Substitutions in a nanobody against a Bacteroidota calcium-binding protein

The target is a calcium-binding protein from Bacteroidota: MNTKDIEQRIENIIEDKSLNVNSANLKRYLDFIKANIELPHRVTGIESDFTYTEYGNKTPDGDKVFEIVGYEENIEDFSNIFAKVKCTDSNKEIFALQLFEFKSLEASSKEGQILADYSYWIEEYL

The starting nanobody, numbered sequentially like the target: QVQLVESGGGLVQAGGSLRLSCAASGIDYRFYAMGWYRQAPGKERELVAGIILGSGYAYYADSVKGRFTISRDNAKNTVYLQMNSLKPEDTAVYYCAARRIRRDREIYWGQGTQVTVSS

Here is the predicted structure of the unmutated complex.
């Protein structure tokens, strides 16, 4: 993946060449997400953080699929964006989870790129 | 550097309970997942439960769902595994693990604590 292109897209969204992660820039990114990703949006990847081991093959049953159904709007209370999500294989509650932990099920889509760029930004700049 | 210190293992009768603790140092909880693996003699180490510290999202292996609860206290950089309704097949060395989320090379392990469930 070409990081120069990723960072240029982020810069264009947040309008800040420094790429600093701060409340104003997070709000600009969130506004862009809301304008360009219709809800509900299906995401996955969160259980992958448990599956790797140096012992190999201890993979849980498939990655769970979630739907983003909203966002936490109090960005000043958080160091990054939290998404409100529902697990699609359960009729259970809504969770507030860190958005950067997820990837879109449509990874090659515009929506997938926006979420992947966000995850890159948080991982590299927060 | 990341260090993990487990405690709380021991011997217990079937149907009983134990609570494991793992204190971590050297982590930023916003970027780490922690969990518990276990290894019985002659078997491979397996994931029991995990939690993403920044979000609180928890995962459980099917064999322990409804019986074990993982929780976190980020102010203390500590995770807990409450183990209820213990069975002899839960007997194993339990290892705390920590890893940076979304990065594949930084897994840290505790020393292990023995849990023995007698029938």
């Amino acid at each position: 993946m070409n990081t120069k292109d990723i960072e240029q897209r982020i810069e264009n969204i947040i309008e800040d060449k420094s790429l600093n992660v701060n409340s104003a820039n997070l709000k600009r990114y969130l506004d862009f997400i809301k304008a360009n990703i219709e809800l509900p949006h299906r995401v996955t990847g969160i259980e992958s953080d448990f599956t790797y081991t140096e012992y190999g093959n201890k993979t849980p049953d498939g990655d769970k699929v979630f739907e983003i159904v909203g966002y936490e709007e109090n960005i000043e209370d958080f160091s990054n964006i939290f998404a409100k999500v529902k697990c699609t294989d359960s009729n259970k509650e809504i969770f507030a989870l860190q958005l950067f932990e997820f990837k879109s099920l449509e990874a090659s889509s515009k929506e997938g790129q926006i979420l992947a760029d966000y995850s890159y930004w948080i991982e590299e700049y927060l | 550097q990341v260090q993990l210190v487990e405690s709380g293992g021991g011997l217990v009768q079937a149907g009983g309970s134990l609570r494991l603790s793992c204190a971590a140092s050297g982590i930023d909880y916003r970027f780490y997942a922690m969990g518990w693996y276990r290894q019985a003699p002659g078997k491979e180490r397996e994931l029991v439960a995990g939690i993403i510290l920044g979000s609180g999202y928890a995962y459980y292996a099917d064999s322990v769902k409804g019986r074990f609860t993982i929780s976190r206290d980020n102010a203390k950089n500590t995770v807990y595994l409450q183990m209820n309704s213990l069975k002899p097949e839960d007997t194993a060395v339990y290892y705390c693990a920590a890893r940076r989320i979304r990065r594949d090379r930084e897994i840290y392990w505790g020393q292990g604590t023995q849990v023995t469930v007698s029938s």

All structures and binding effects here are computational predictions, not experimental measurements.

What happens when the nanobody takes Ile51Asp in CDR2 and Asp104Tyr in CDR3? The modelled interface deteriorates sharply, with no reliable pose. Ile51 only grazes the target's Phe50 and Asp104 has no stable contact, so contacts explain little. A charge at 51 may disturb the nanobody's own fold.

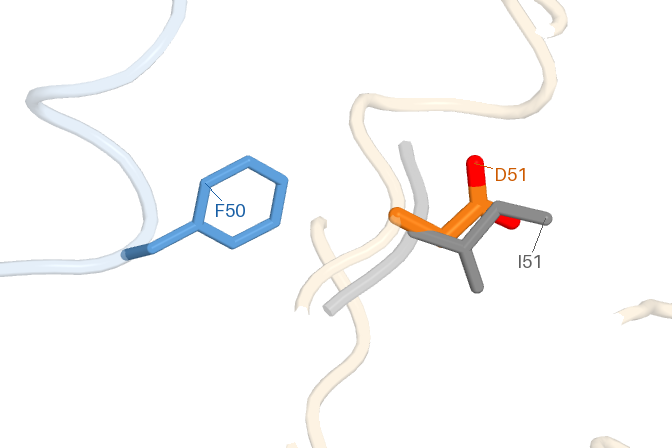
Ile51Asp near target Phe50, overlaid on the earlier pose, with the old side chain gray, the new one orange and target residues blue. Only one of the repeated predictions is pictured each time, with dashes for its possible hydrogen bonds; the text counts only contacts that most of the models share.

How do Gly50Leu in CDR2 and Arg99Ser in CDR3 fare? The variant is a far poorer predicted binder and cannot be placed confidently. Arg99 lies against target Asp49 and hydrogen bonds to its backbone, probably beyond serine's reach. Leucine might also crowd target Phe50, which Gly50 just brushes.

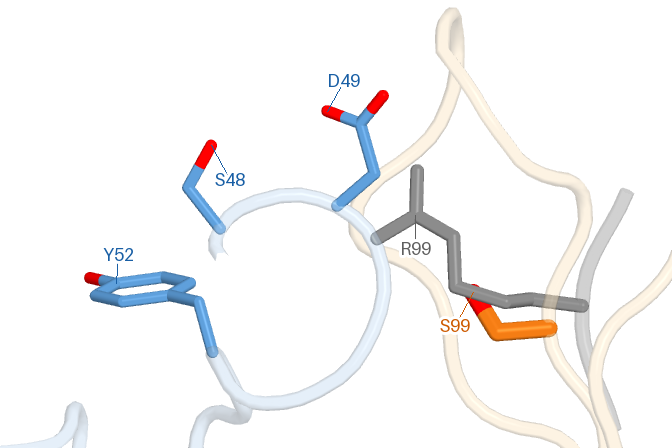
Arg99Ser with target Ser48, Asp49 and Tyr52.

What about Gly54Thr and Tyr59Ile, both in CDR2? The modelled interface deteriorates. Thr54 gains packing and a hydrogen bond with target Gln98, and Ile59 keeps tyrosine's contacts with target Glu47 and Phe50. However, the nanobody's Ser55 loses its hydrogen bonds to target Glu101 and the Gln98 backbone, which may outweigh the gain.

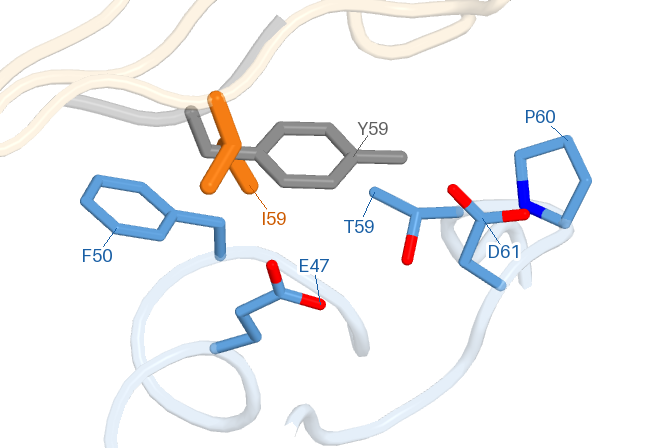
Tyr59Ile with target Glu47, Phe50 and Pro60.

What do Ser55Gly and Tyr57Leu do in CDR2? They make a poorer predicted binder. Tyr57 covers the target's Ile46, Glu47, Phe50, Phe66 and Leu97 and hydrogen bonds to Glu47, whereas leucine reaches only Ile46 and Phe66. Gly55 bonds to target Glu101 through its backbone but loses serine's contacts with Leu97 and Gln98. The smaller side chains seem to leave this largely hydrophobic patch underfilled.

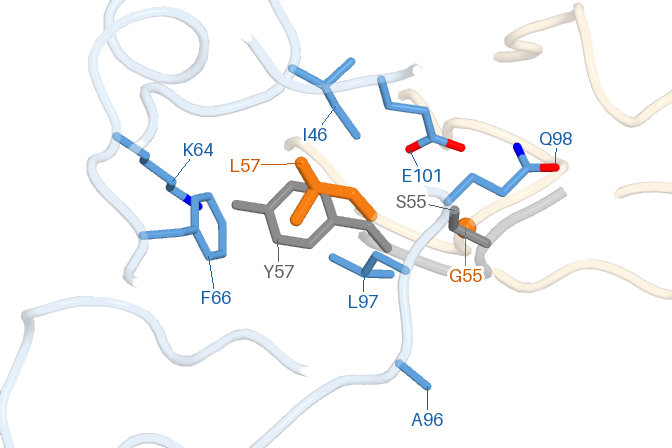
Tyr57Leu and Ser55Gly with target Ile46, Phe66, Leu97 and Glu101.

How does CDR3 respond to Arg102Gln and Ile107Phe? The modelled interface deteriorates. Glutamine keeps arginine's hydrogen bond to the backbone of target Phe100 but, being neutral, cannot form its salt bridge with Glu123, a plausible cost. The bond to target Asp49 also goes, while Phe107 trades target Thr53 for Tyr52.

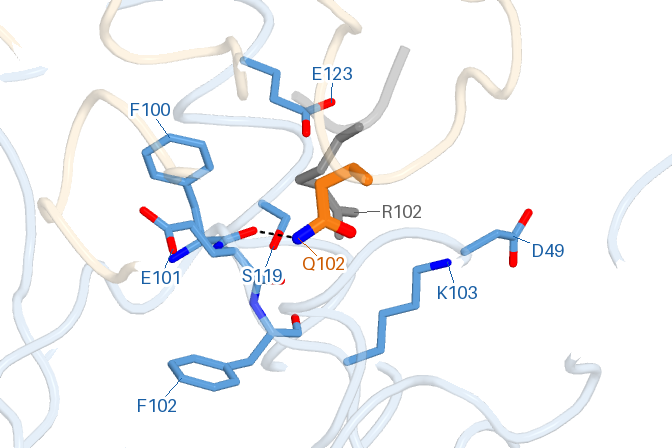
Arg102Gln with target Asp49, Phe100, Glu101 and Glu123.

What follows from Gly54Pro with Arg102Leu? The result is a much poorer predicted binder without a dependable pose. Leucine offers neither charge nor side-chain hydrogen bonds to the target's acidic, helical surface. Proline may also strain CDR2 where glycine skims target Phe82 and Gln98.

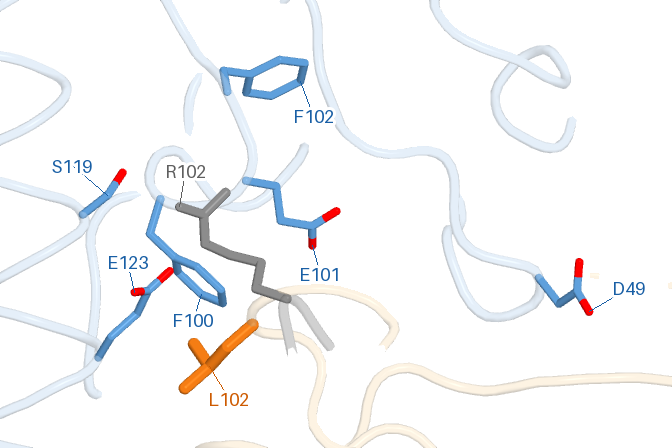
Arg102Leu with target Phe100, Glu101 and Glu123.

And Tyr57Val with Asp104Asn? The modelled interface deteriorates severely, and no trustworthy pose emerges. Since Asp104 makes no lasting contact, the likelier cause is valine, which is too short to span target Ile46, Phe66 and Leu97 as the tyrosine ring does.

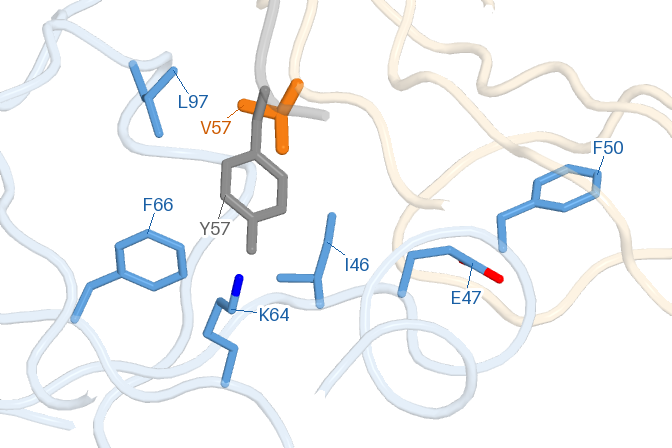
Tyr57Val with target Ile46, Glu47, Phe66 and Leu97.

What comes of Arg30Ile in CDR1 with Tyr59Val? This variant is a better predicted binder and replaces the starting design as the parent. Ile30 gives up arginine's hydrogen bond to target Ser79, keeps the backbone bond to Gln98 and the contact with Leu126, and adds Phe100. A nonpolar side chain plausibly suits those last two neighbours. Val59 still touches target Glu47 and Phe50, and either substitution could be responsible.

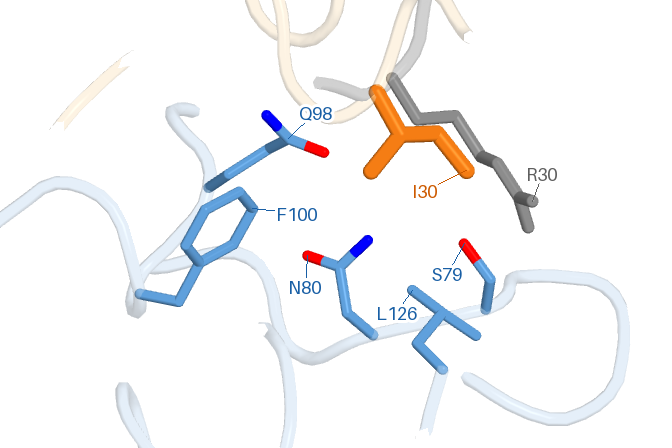
Arg30Ile with target Ser79, Gln98, Phe100 and Leu126.

How does this parent take Ser55Tyr and Arg102Leu? Its modelled interface deteriorates greatly, leaving no credible pose. Leucine again removes the charge that pairs with target Glu123. Tyrosine may also be too bulky where serine fits against target Leu97 and hydrogen bonds to Glu101.

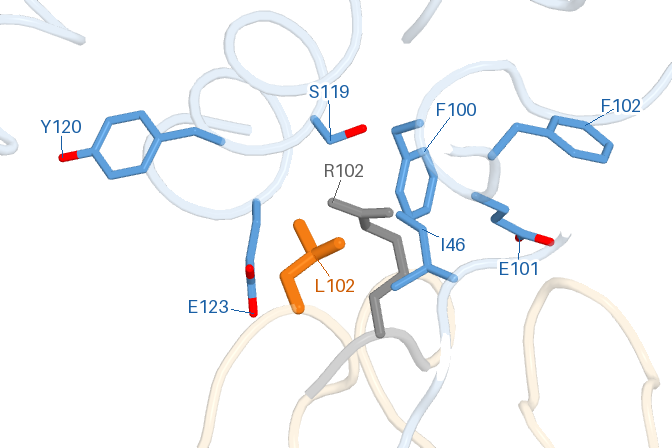
Arg102Leu with target Phe100, Glu101, Tyr120 and Glu123.

What if Ile30Arg restores the original residue, alongside Ile101Leu in CDR3? The pair gives a poorer predicted binder. Arg30 regains target Ser79 but loses Phe100. Leu101 touches the same target residues as isoleucine (Asp49, Phe100 and Glu101), while the nanobody's Ser55 loses its bond to Glu101. This fits a preference for isoleucine at 30 without proving it.

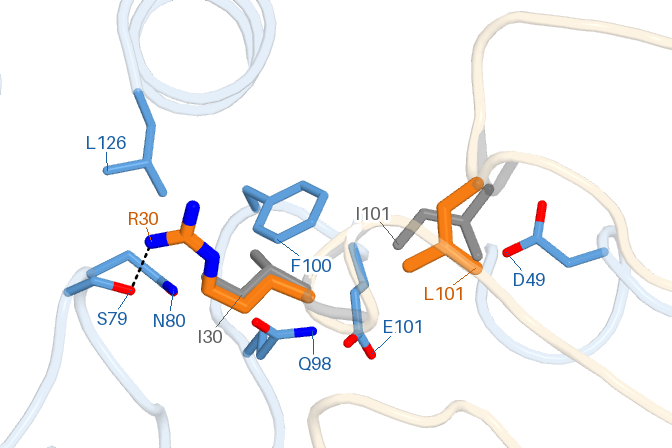
Ile30Arg and Ile101Leu with target Asp49, Ser79, Phe100 and Glu101.

What is the effect of Asp28Thr and Tyr32Asn in CDR1? The modelled interface deteriorates markedly, and the nanobody adopts a different pose, with Asn32 against target Leu126. Neither original residue holds a persistent contact, nor does Thr28, so lost contacts at these positions are no explanation. The originals may help shape the loop.

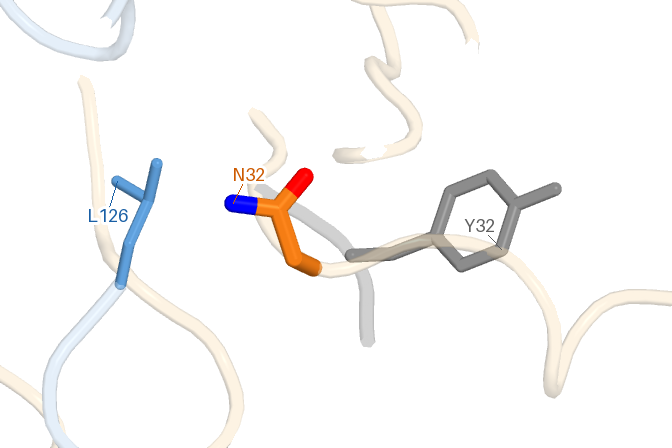
Tyr32Asn with target Leu126, the earlier nanobody overlaid on the new pose.

Where do Gly50Thr and Gly54Asn lead? The modelled interface improves, and this variant becomes the parent. Both glycines hardly reach the target. Thr50 now rests on target Phe50 and hydrogen bonds to the Ser48 backbone, while Asn54 packs against and hydrogen bonds to Gln98. Target Ser48 gains contacts with the nanobody's Ile52 and Tyr57, although Ile52 leaves target Ile46 and Phe50, and Ile30 leaves Phe100. Thr54 also bonded to Gln98 in a poorer predicted binder, so that bond alone is no guarantee.

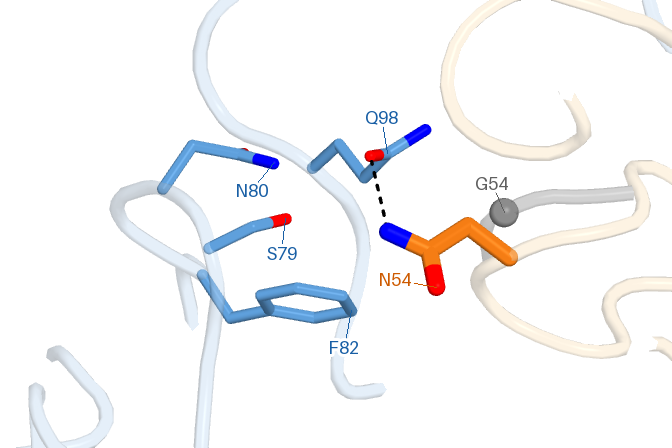
Gly54Asn with target Asn80, Phe82 and Gln98.

What changes with Ser55Pro and Tyr57Phe? The variant is a far poorer predicted binder, and its pose shifts. Pro55 touches target Phe82 instead of Leu97. Phe57 keeps target Phe95 and Leu97 but loses Ile46 and Ser48, and the nanobody's Thr50 no longer bonds to Ser48. Proline's rigidity or the missing hydroxyl may pull CDR2 off this target loop.

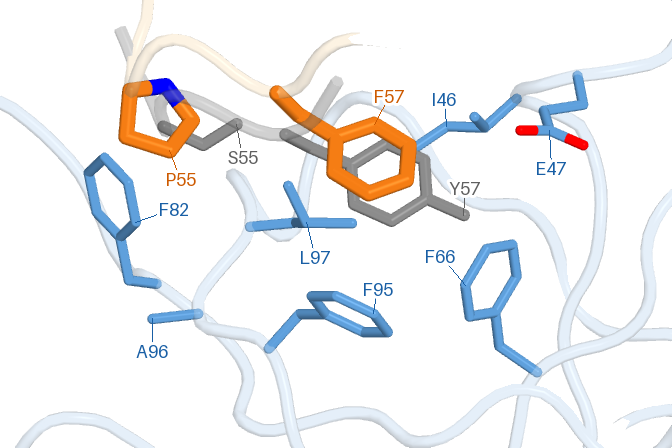
Tyr57Phe and Ser55Pro with target Ile46, Phe82, Phe95 and Leu97.

What do Ala33Met in CDR1 and Val59Tyr bring? The modelled interface is about as good as before, and the parent stays. Methionine adds target Glu47 and Ser48 to alanine's contact with Phe50, and Tyr59 reaches Pro60 as well as Ser48. The nanobody's Ile52 regains target Ile46, but it and Tyr57 lose Ser48, so gains and losses may cancel.

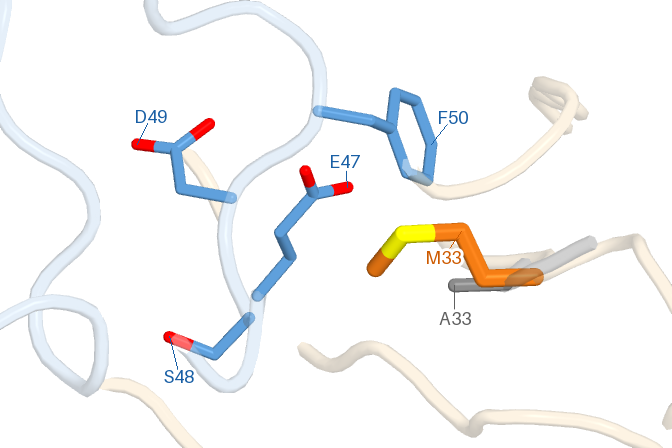
Ala33Met with target Glu47, Ser48 and Phe50.

How do Ser55Arg and Arg99Glu fare? They yield a much poorer predicted binder with no convincing pose. In this parent, Arg99 lies on target Phe50 and forms a salt bridge with Glu47, which glutamate would be expected to repel. Arginine may also overfill serine's place beside target Leu97.

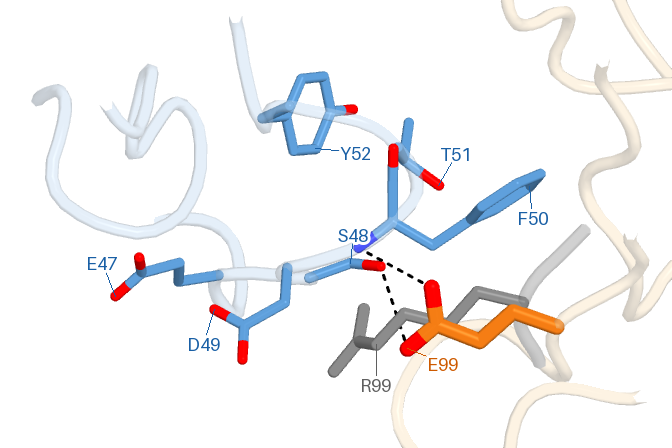
Arg99Glu with target Glu47, Asp49 and Phe50.

The best design carries Arg30Ile, Gly50Thr, Gly54Asn and Tyr59Val. It has a confidently modelled interface and is a far better predicted binder than the start: QVQLVESGGGLVQAGGSLRLSCAASGIDYIFYAMGWYRQAPGKERELVATIILNSGYAVYADSVKGRFTISRDNAKNTVYLQMNSLKPEDTAVYYCAARRIRRDREIYWGQGTQVTVSS

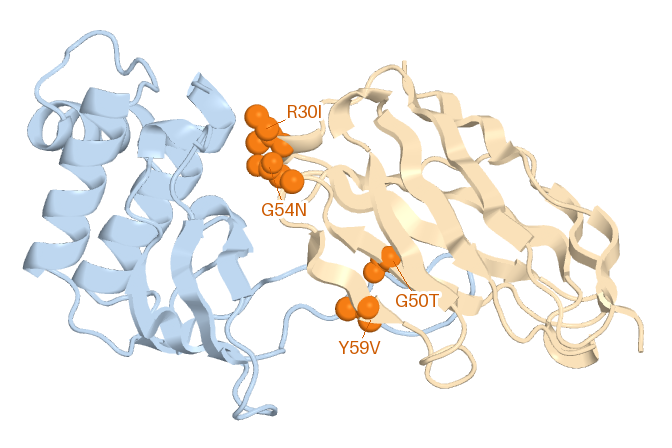
The final complex, with the target pale blue, the nanobody pale orange and side chains that differ from the start as orange spheres.

For this target, the predictions favor positive charge in CDR3: Arg99, Arg102 and Arg103 pair with target Glu47, Glu123 and Glu124, respectively. They also favor covering its hydrophobic surfaces. Ile30 and Phe31 meet target Leu126, Phe31 and Ile101 meet Phe100, and Tyr57 spans Ile46, Phe95 and Leu97. The nanobody's Ala33, Tyr37, Thr50, Ala97 and Ile107 surround target Phe50. Compact polar side chains appear to suit CDR2, with Thr50 bonding to target Ser48, Asn54 bonding to Gln98 and Ser55 resting on Leu97. Position 59 seems to accept valine or tyrosine.

The predictions argue against replacing Arg99, Arg102, Ser55 or Tyr57, and against proline at 54 or 55. Residues with little target contact, such as Tyr32 and Ile51, cannot be assumed free to change. Because every variant pairs two substitutions, each single-position preference remains an inference.